Minibinder design against a Pseudonocardia acyl dehydratase

The binder covered a surface of a Pseudonocardia acyl dehydratase formed mainly by two helical stretches and a neighboring strand. Nonpolar side chains filled the middle of this surface, and arginines and other polar residues lay around them. The binder was a helical protein of 74 residues that faced the target with its first and third helices. All structures and binding changes described here are a computational model's predictions, and none was observed in an experiment.

Target sequence, possibly one domain of the full protein: MEHTLYADEVTAGMPVPVFALPLTPQRLVMEAASNRDFAPIHHDAEFARQTGAPTMYANTMLVQAMFDATLRQWMGLGGRLRMLDISMRSFSCAGEVLACEGRVEQVRTEGAESLADVELWATAGGRRSVTGRATVVLPRDRPGRPG

Starting binder sequence: GNGEQEKKDATKESSEAYLLFFKFLHALDEGDKDKILEAFDKFMDKADEVEEKYPGFKQIRYTDSFKNMAIALL

Predicted structure:
Amino acid sequence: MEHTLYADEVTAGMPVPVFALPLTPQRLVMEAASNRDFAPIHHDAEFARQTGAPTMYANTMLVQAMFDATLRQWMGLGGRLRMLDISMRSFSCAGEVLACEGRVEQVRTEGAESLADVELWATAGGRRSVTGRATVVLPRDRPGRPG
Amino acid sequence: GNGEQEKKDATKESSEAYLLFFKFLHALDEGDKDKILEAFDKFMDKADEVEEKYPGFKQIRYTDSFKNMAIALL
């Protein structure tokens, strides 16, 4: 992450590169517990099945952090997240790979800021388990000599 | 900007920490001990920096939790 994505490099339809994480039971249990989410659906596979999921699954905090990281990797050092809104469409379960990606819907200006609106989604187990949208602020001016 | 600018800066820098955390998890999957230690150090240094610069931010973001997880996984 040594780059910066500038507003003039972004156009509608531009992909946000995929960022993926294997969802091992250890990672799901440890992330939930470390974030003080002790709900059994995140660490007890039988309990999760009894409530309708295929097995234990990722909590919202892990998914939000994954999209945040996905956008940061894409933007590099210079951009920032202004808004992120996600919808949990289905379960992102233990044993699956959570793959986050997106596409730029539009680039716009708001006052002095250059913005990109981004469609987001994640797949797990071949299903689009999460959908979302974000707005990011992208820098316009490169550092150093005048451009 | 006072509180609002600090919140924007904290959000930007915490997302850098989150990316480094997931890159540490990727390094664990690859299994190269030198790369794992390097990724661990980069993540921990950034997370410590964020927590020192934006102490109120810990109540909103998960850097402390991910530090605990990284230590346990190492």

Each trial made one change to the binder and was compared with the parent, meaning the best design up to that point.

1. F22E was predicted to weaken binding greatly. In the parent, F22 on the binder's first helix lay against target F19, L21, L62, A65, M66 and A69, a nonpolar patch spanning the strand and a helix. With glutamate there, the model could not place the binder with confidence. The change probably both removed the ring's packing and brought a charge to a surface with nothing to replace the water around it. The parent was kept.

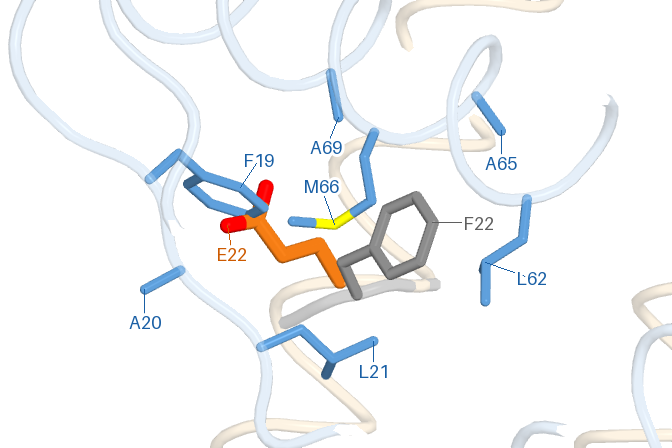
F22E is shown with the variant laid onto the parent's pose, the old side chain in gray, the new one in orange, and target residues including F19, L21, L62 and M66 in blue. These views use one predicted model apiece and draw its polar contacts as dashes; the description keeps to bonds found in a majority of the models.

2. S15Y was strongly disfavored by the calculation. Binder S15, also on the first helix, had made a hydrogen bond to target R72. The tyrosine variant had no reliable bound arrangement, so its contacts could not be read. Tyrosine also has a hydroxyl, but carries it at the far end of a large ring, and a likely explanation is that the ring did not fit where the short serine approached the target helix. Serine stayed.

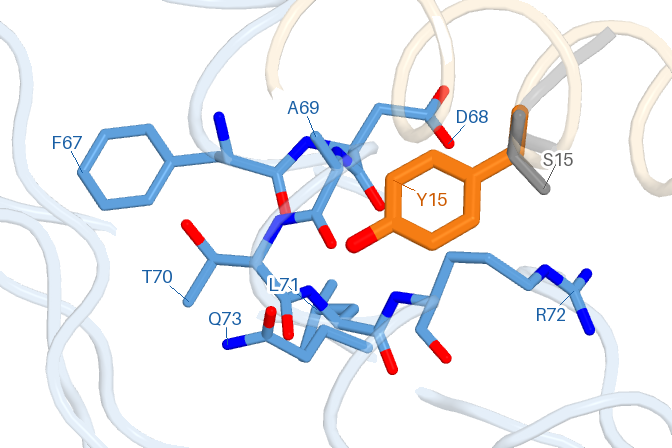
S15Y is shown near target D68, A69, R72 and Q73, with the variant laid onto the parent's pose.

3. With F22N, computed binding went down sharply. The phenylalanine's packing across the nonpolar patch gave way to a complex whose geometry was uncertain. Asparagine is neutral, so charge was not needed to produce a large loss at this position. Its small, polar amide was presumably a poor substitute for a broad ring among the target's aromatic and aliphatic side chains. The change was dropped.

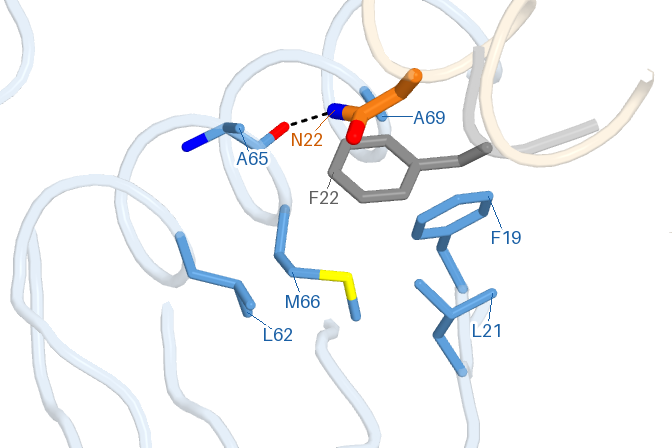
F22N is shown with target F19, L21, L62, A65, M66 and A69.

4. R61L left predicted binding much reduced. R61, on the binder's third helix, had no persistent contact with the target in the parent, yet the leucine variant could not be docked with any confidence. The contacts did not explain this. The arginine may have contributed through its charge, through passing interactions or through the binder's own structure, and it was retained.

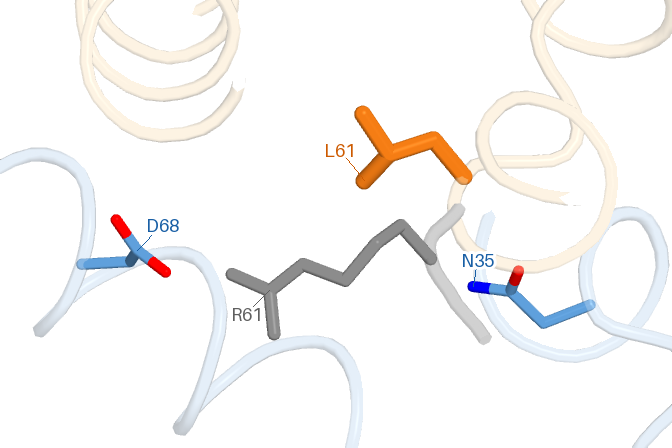
R61L is shown near target N35 and D68, with the variant laid onto the parent's pose.

5. S65A was predicted to strengthen binding greatly. Binder S65, on the third helix, had rested against target S34 and N35, making hydrogen bonds to the backbone of S34 and to N35. Alanine gave up those bonds and kept the packing against both residues. A hydroxyl at an interface must shed water to form its bonds, and these may not have repaid that cost. Alanine also suits a helix better than serine does. The variant became the new parent.

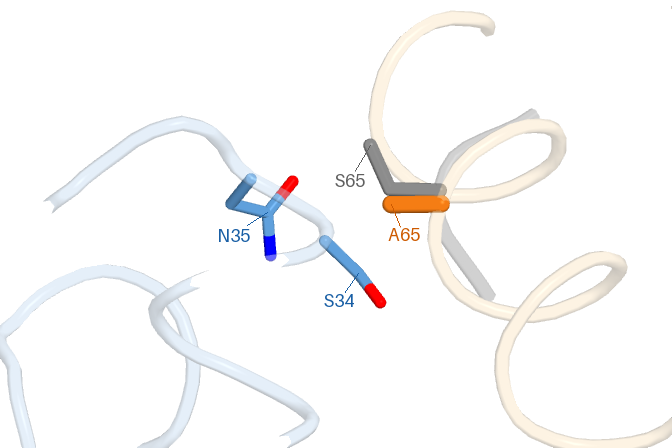
S65A is shown beside target S34 and N35.

6. For L19I, the design was far inferior by the score. Binder L19, about a helical turn from F22, had packed against target F19, A69, R72 and Q73. Isoleucine left the position of the binder in doubt. The two side chains have the same size and similar hydrophobicity, which suggested that shape mattered: isoleucine branches next to the backbone, where it can crowd a helix and present its bulk differently to the target. Leucine was kept.

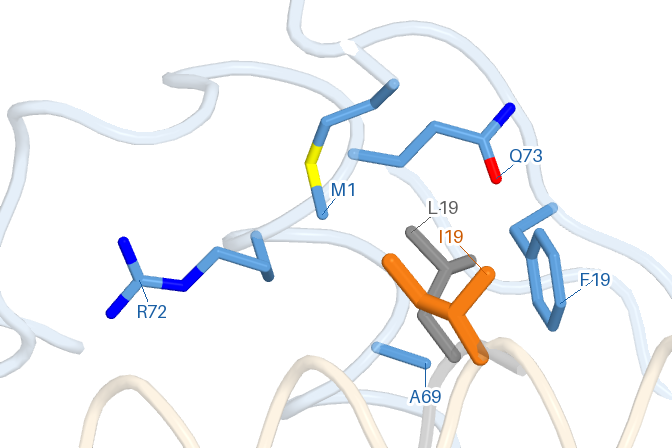
L19I is shown with target M1, F19, A69, R72 and Q73.

7. E51I improved predicted binding. Position 51 lay on the binder's second helix, and neither glutamate nor isoleucine touched the target consistently. Any benefit was therefore probably indirect, perhaps through the packing of the binder's own helices or the removal of a negative charge, but the contacts offered no explanation. The change was carried forward, giving a parent with S65A and E51I.

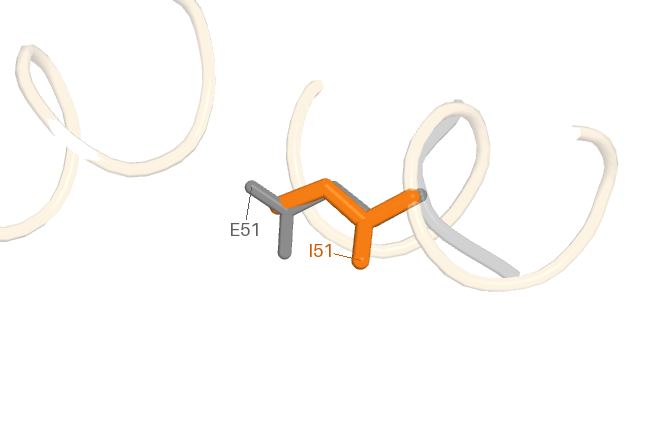
E51I is shown with no target residue close enough to be drawn.

8. Computed binding fell steeply with F22V. Where phenylalanine had covered the nonpolar patch, valine only grazed target R72, and the binder shifted on the target. Contacts elsewhere went too: binder Y18 no longer packed against target A65, nor binder L73 against target M30. Being nonpolar was evidently not enough. The losses on both contacting helices suggested that the large ring helped set the position of the whole binder. The parent was unchanged.

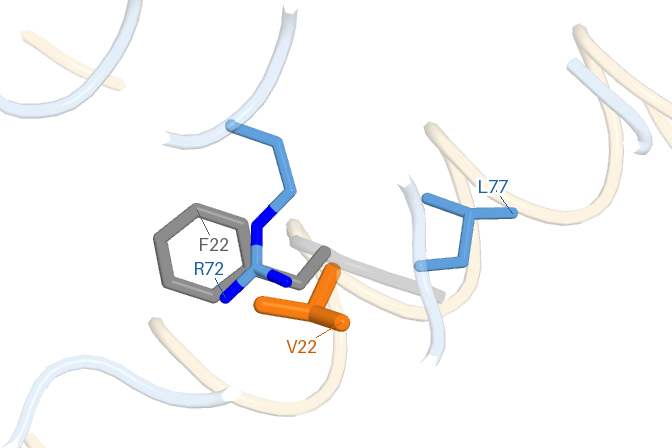
F22V is shown near target R72 and L77, with the old binder laid onto the new pose.

9. The calculation heavily disfavored L25D. Binder L25, on the first helix, had packed against target L21 and R27 and made a hydrogen bond to R27 through its backbone. No dependable complex was obtained with aspartate. Although an acid near an arginine might seem attractive, binder D29 already formed a salt bridge with R27. Aspartate probably lost the nonpolar packing, put a charge beside target L21 and supported the helix less well. It was not adopted.

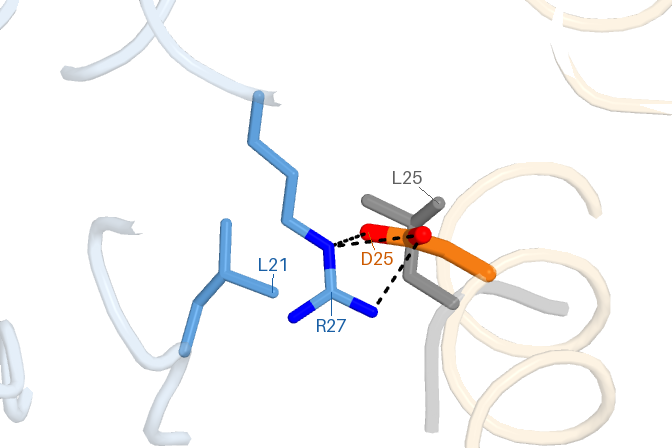
L25D is shown with target L21 and R27.

10. A65S, which restored the original serine in the current parent, was predicted to weaken binding. Alanine had packed against target S34 and N35. Serine packed against S34 and again made hydrogen bonds to the S34 backbone and to N35, while binder K8 gained a salt bridge with target E113. The added polar contacts did not yield a better design, in agreement with trial 5 and with the idea that the hydroxyl cost more than it returned. Alanine remained.

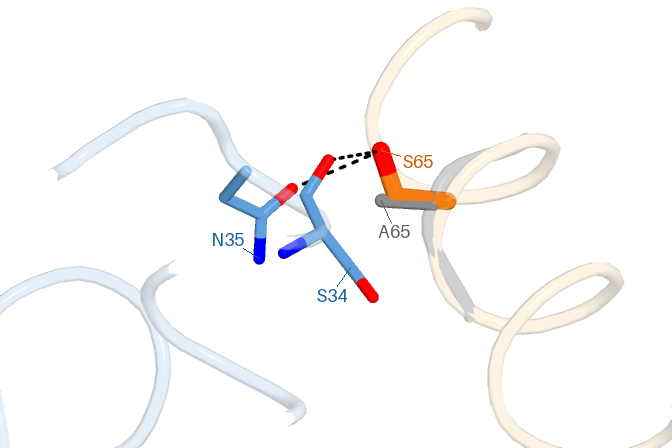
A65S is shown beside target S34 and N35.

11. Predicted binding was greatly reduced by F22I. The parent's ring had reached from target F19 and L21 across to L62, A65, M66 and A69, whereas the isoleucine variant found no convincing placement. Isoleucine is larger than valine but is likewise branched near the backbone and lacks a flat face. Taken with the glutamate, asparagine and valine results, this suggested that the patch needed the reach and shape of the aromatic ring. F22 was retained.

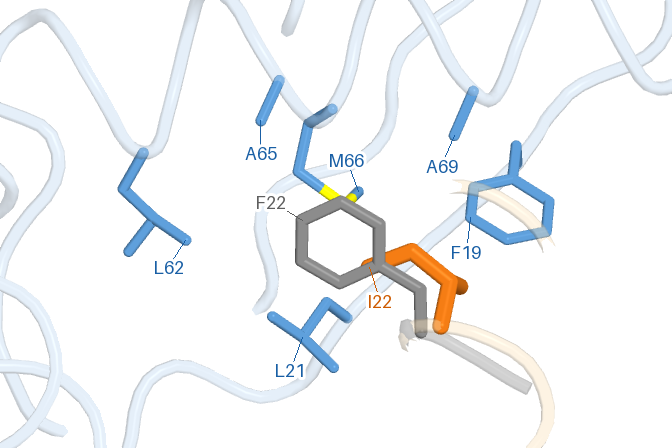
F22I is shown with target F19, L21, L62, A65, M66 and A69, with the variant laid onto the parent's pose.

12. Y18F was inferior to the parent by the score. At this first-helix position, both rings packed against target A65 and D68. Elsewhere, binder K12 ceased to lie close to the like-charged target R72, which would ordinarily be expected to help. The contacts thus did not account for the loss. The tyrosine hydroxyl may have suited the polar surroundings of D68, although no steady hydrogen bond was identified. Tyrosine stayed.

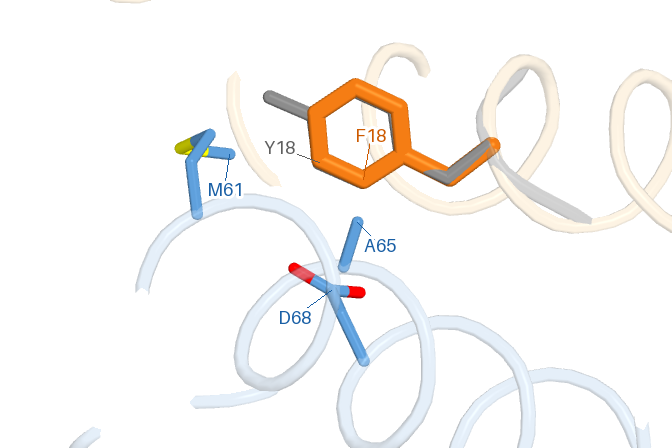
Y18F is shown with target M61, A65 and D68.

13. Y62F was predicted to weaken binding by a large margin. Binder Y62, on the third helix, packed against target M61, and phenylalanine did the same. The only chemical difference was the hydroxyl, so that group appeared to matter, perhaps by keeping the tip of the ring compatible with water or nearby polar groups. The contacts themselves showed no cause. The change was discarded.

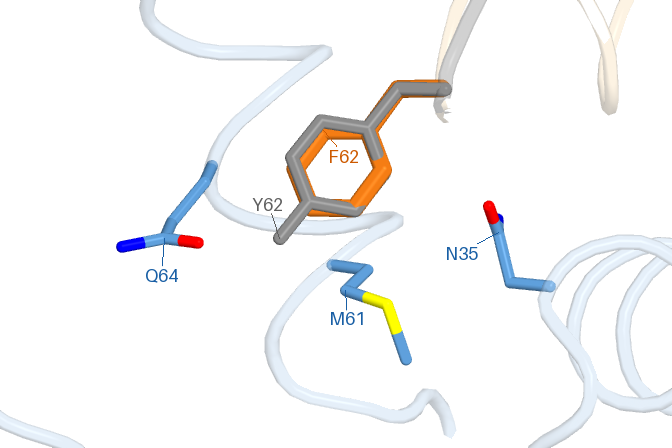
Y62F is shown with target N35, M61 and Q64.

14. Y62W also sent computed binding far down. Tryptophan kept the tyrosine's packing against target M61 and added contact with target Q64, but the wider contact did not compensate. Like phenylalanine, it lacks the tyrosine hydroxyl, and its larger ring system may also have been awkward to accommodate. The two trials together pointed to a preference for tyrosine in particular, which was kept.

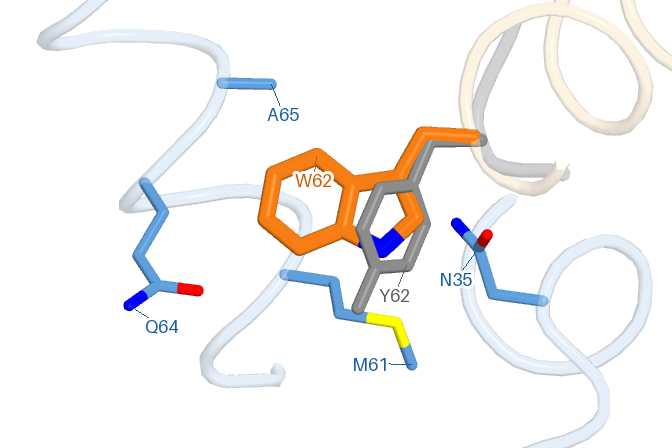
Y62W is shown with target N35, M61, Q64 and A65.

15. D64E was favored by the calculation. Neither acid at this position on the binder's third helix made a lasting target contact, although binder K12, on the first helix, gained packing against target R72. Glutamate keeps the charge and is more at home in a helix than aspartate, so it may have steadied the helix carrying binder Y62 and A65. That link was only an inference. The change joined S65A and E51I in the parent.

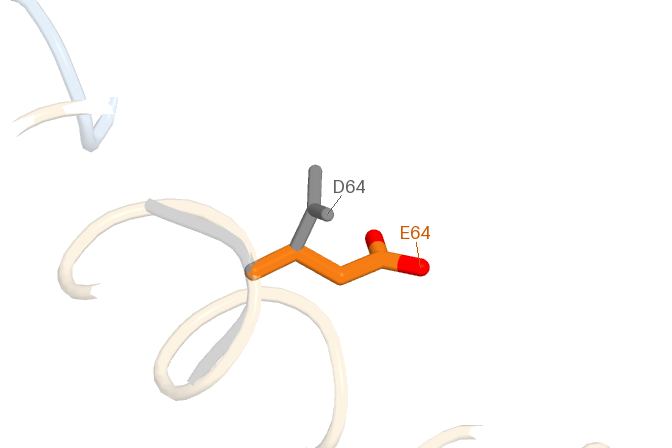
D64E is shown with no target residue near enough to be drawn.

16. With A65I, predicted binding was much reduced. Isoleucine packed against target S34 and N35, as alanine had. Elsewhere, binder E16 gained contact with target M1, while binder K12 lost its packing against target R72 and binder M69 lost its packing against target R27. The bulkier, branched side chain probably disturbed the close approach of the helices. Alongside the serine results, this suggested a site suited to a group that was both small and nonpolar. Alanine was kept.

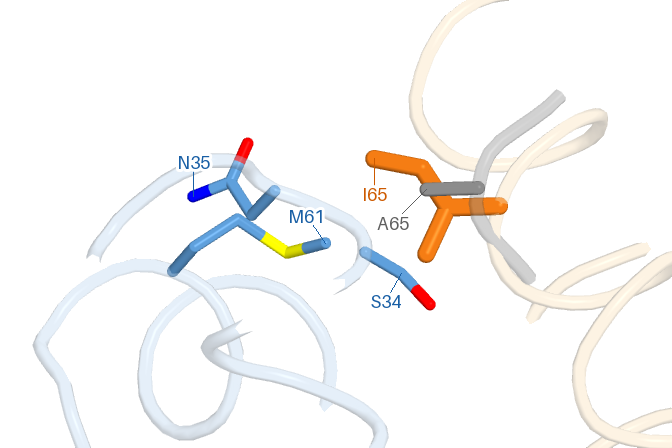
A65I is shown with target S34, N35 and M61.

The best design overall was the one from trial 15, carrying E51I, D64E and S65A. Its predicted binding was much stronger than that of the starting design, and its interface was modelled with confidence.

Final binder sequence: GNGEQEKKDATKESSEAYLLFFKFLHALDEGDKDKILEAFDKFMDKADEVIEKYPGFKQIRYTEAFKNMAIALL

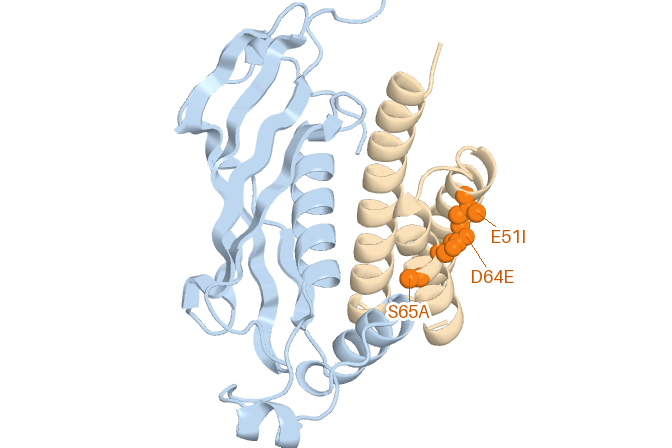
The whole final complex is shown with the target in pale blue, the binder in pale orange, and the side chains that differ from the start as orange spheres.

On the binder's first helix, the predictions favored a well-shaped nonpolar core: phenylalanine at 22 over the patch around target F19, L21, L62 and M66, flanked by leucines at 19 and 25. Beside this core they preferred tyrosine at 18 and a small serine at 15, which in the final design made a hydrogen bond to target D68 and packed against R72. Binder H26 bonded to the backbone of target A20 and binder D29 paired with target R27, though neither was varied.

On the third helix, the predictions favored alanine at 65 against target S34 and N35, tyrosine at 62 against target M61, and arginine at 61, which in the final design made a hydrogen bond to the backbone of target N35. Binder F66, M69 and L73 supplied further packing but were untested. Outside the direct contacts, isoleucine at 51 and glutamate at 64 were preferred, for reasons that remained uncertain.

The calculations argued against polar or charged groups in the nonpolar core, side chains branched near the backbone at binder positions 19, 22 and 65, a large ring at 15, and loss of the tyrosine hydroxyl at 18 or 62. Added hydrogen bonds or wider contact did not by themselves improve predicted binding, which appeared to depend more on each side chain matching the size and shape of its site.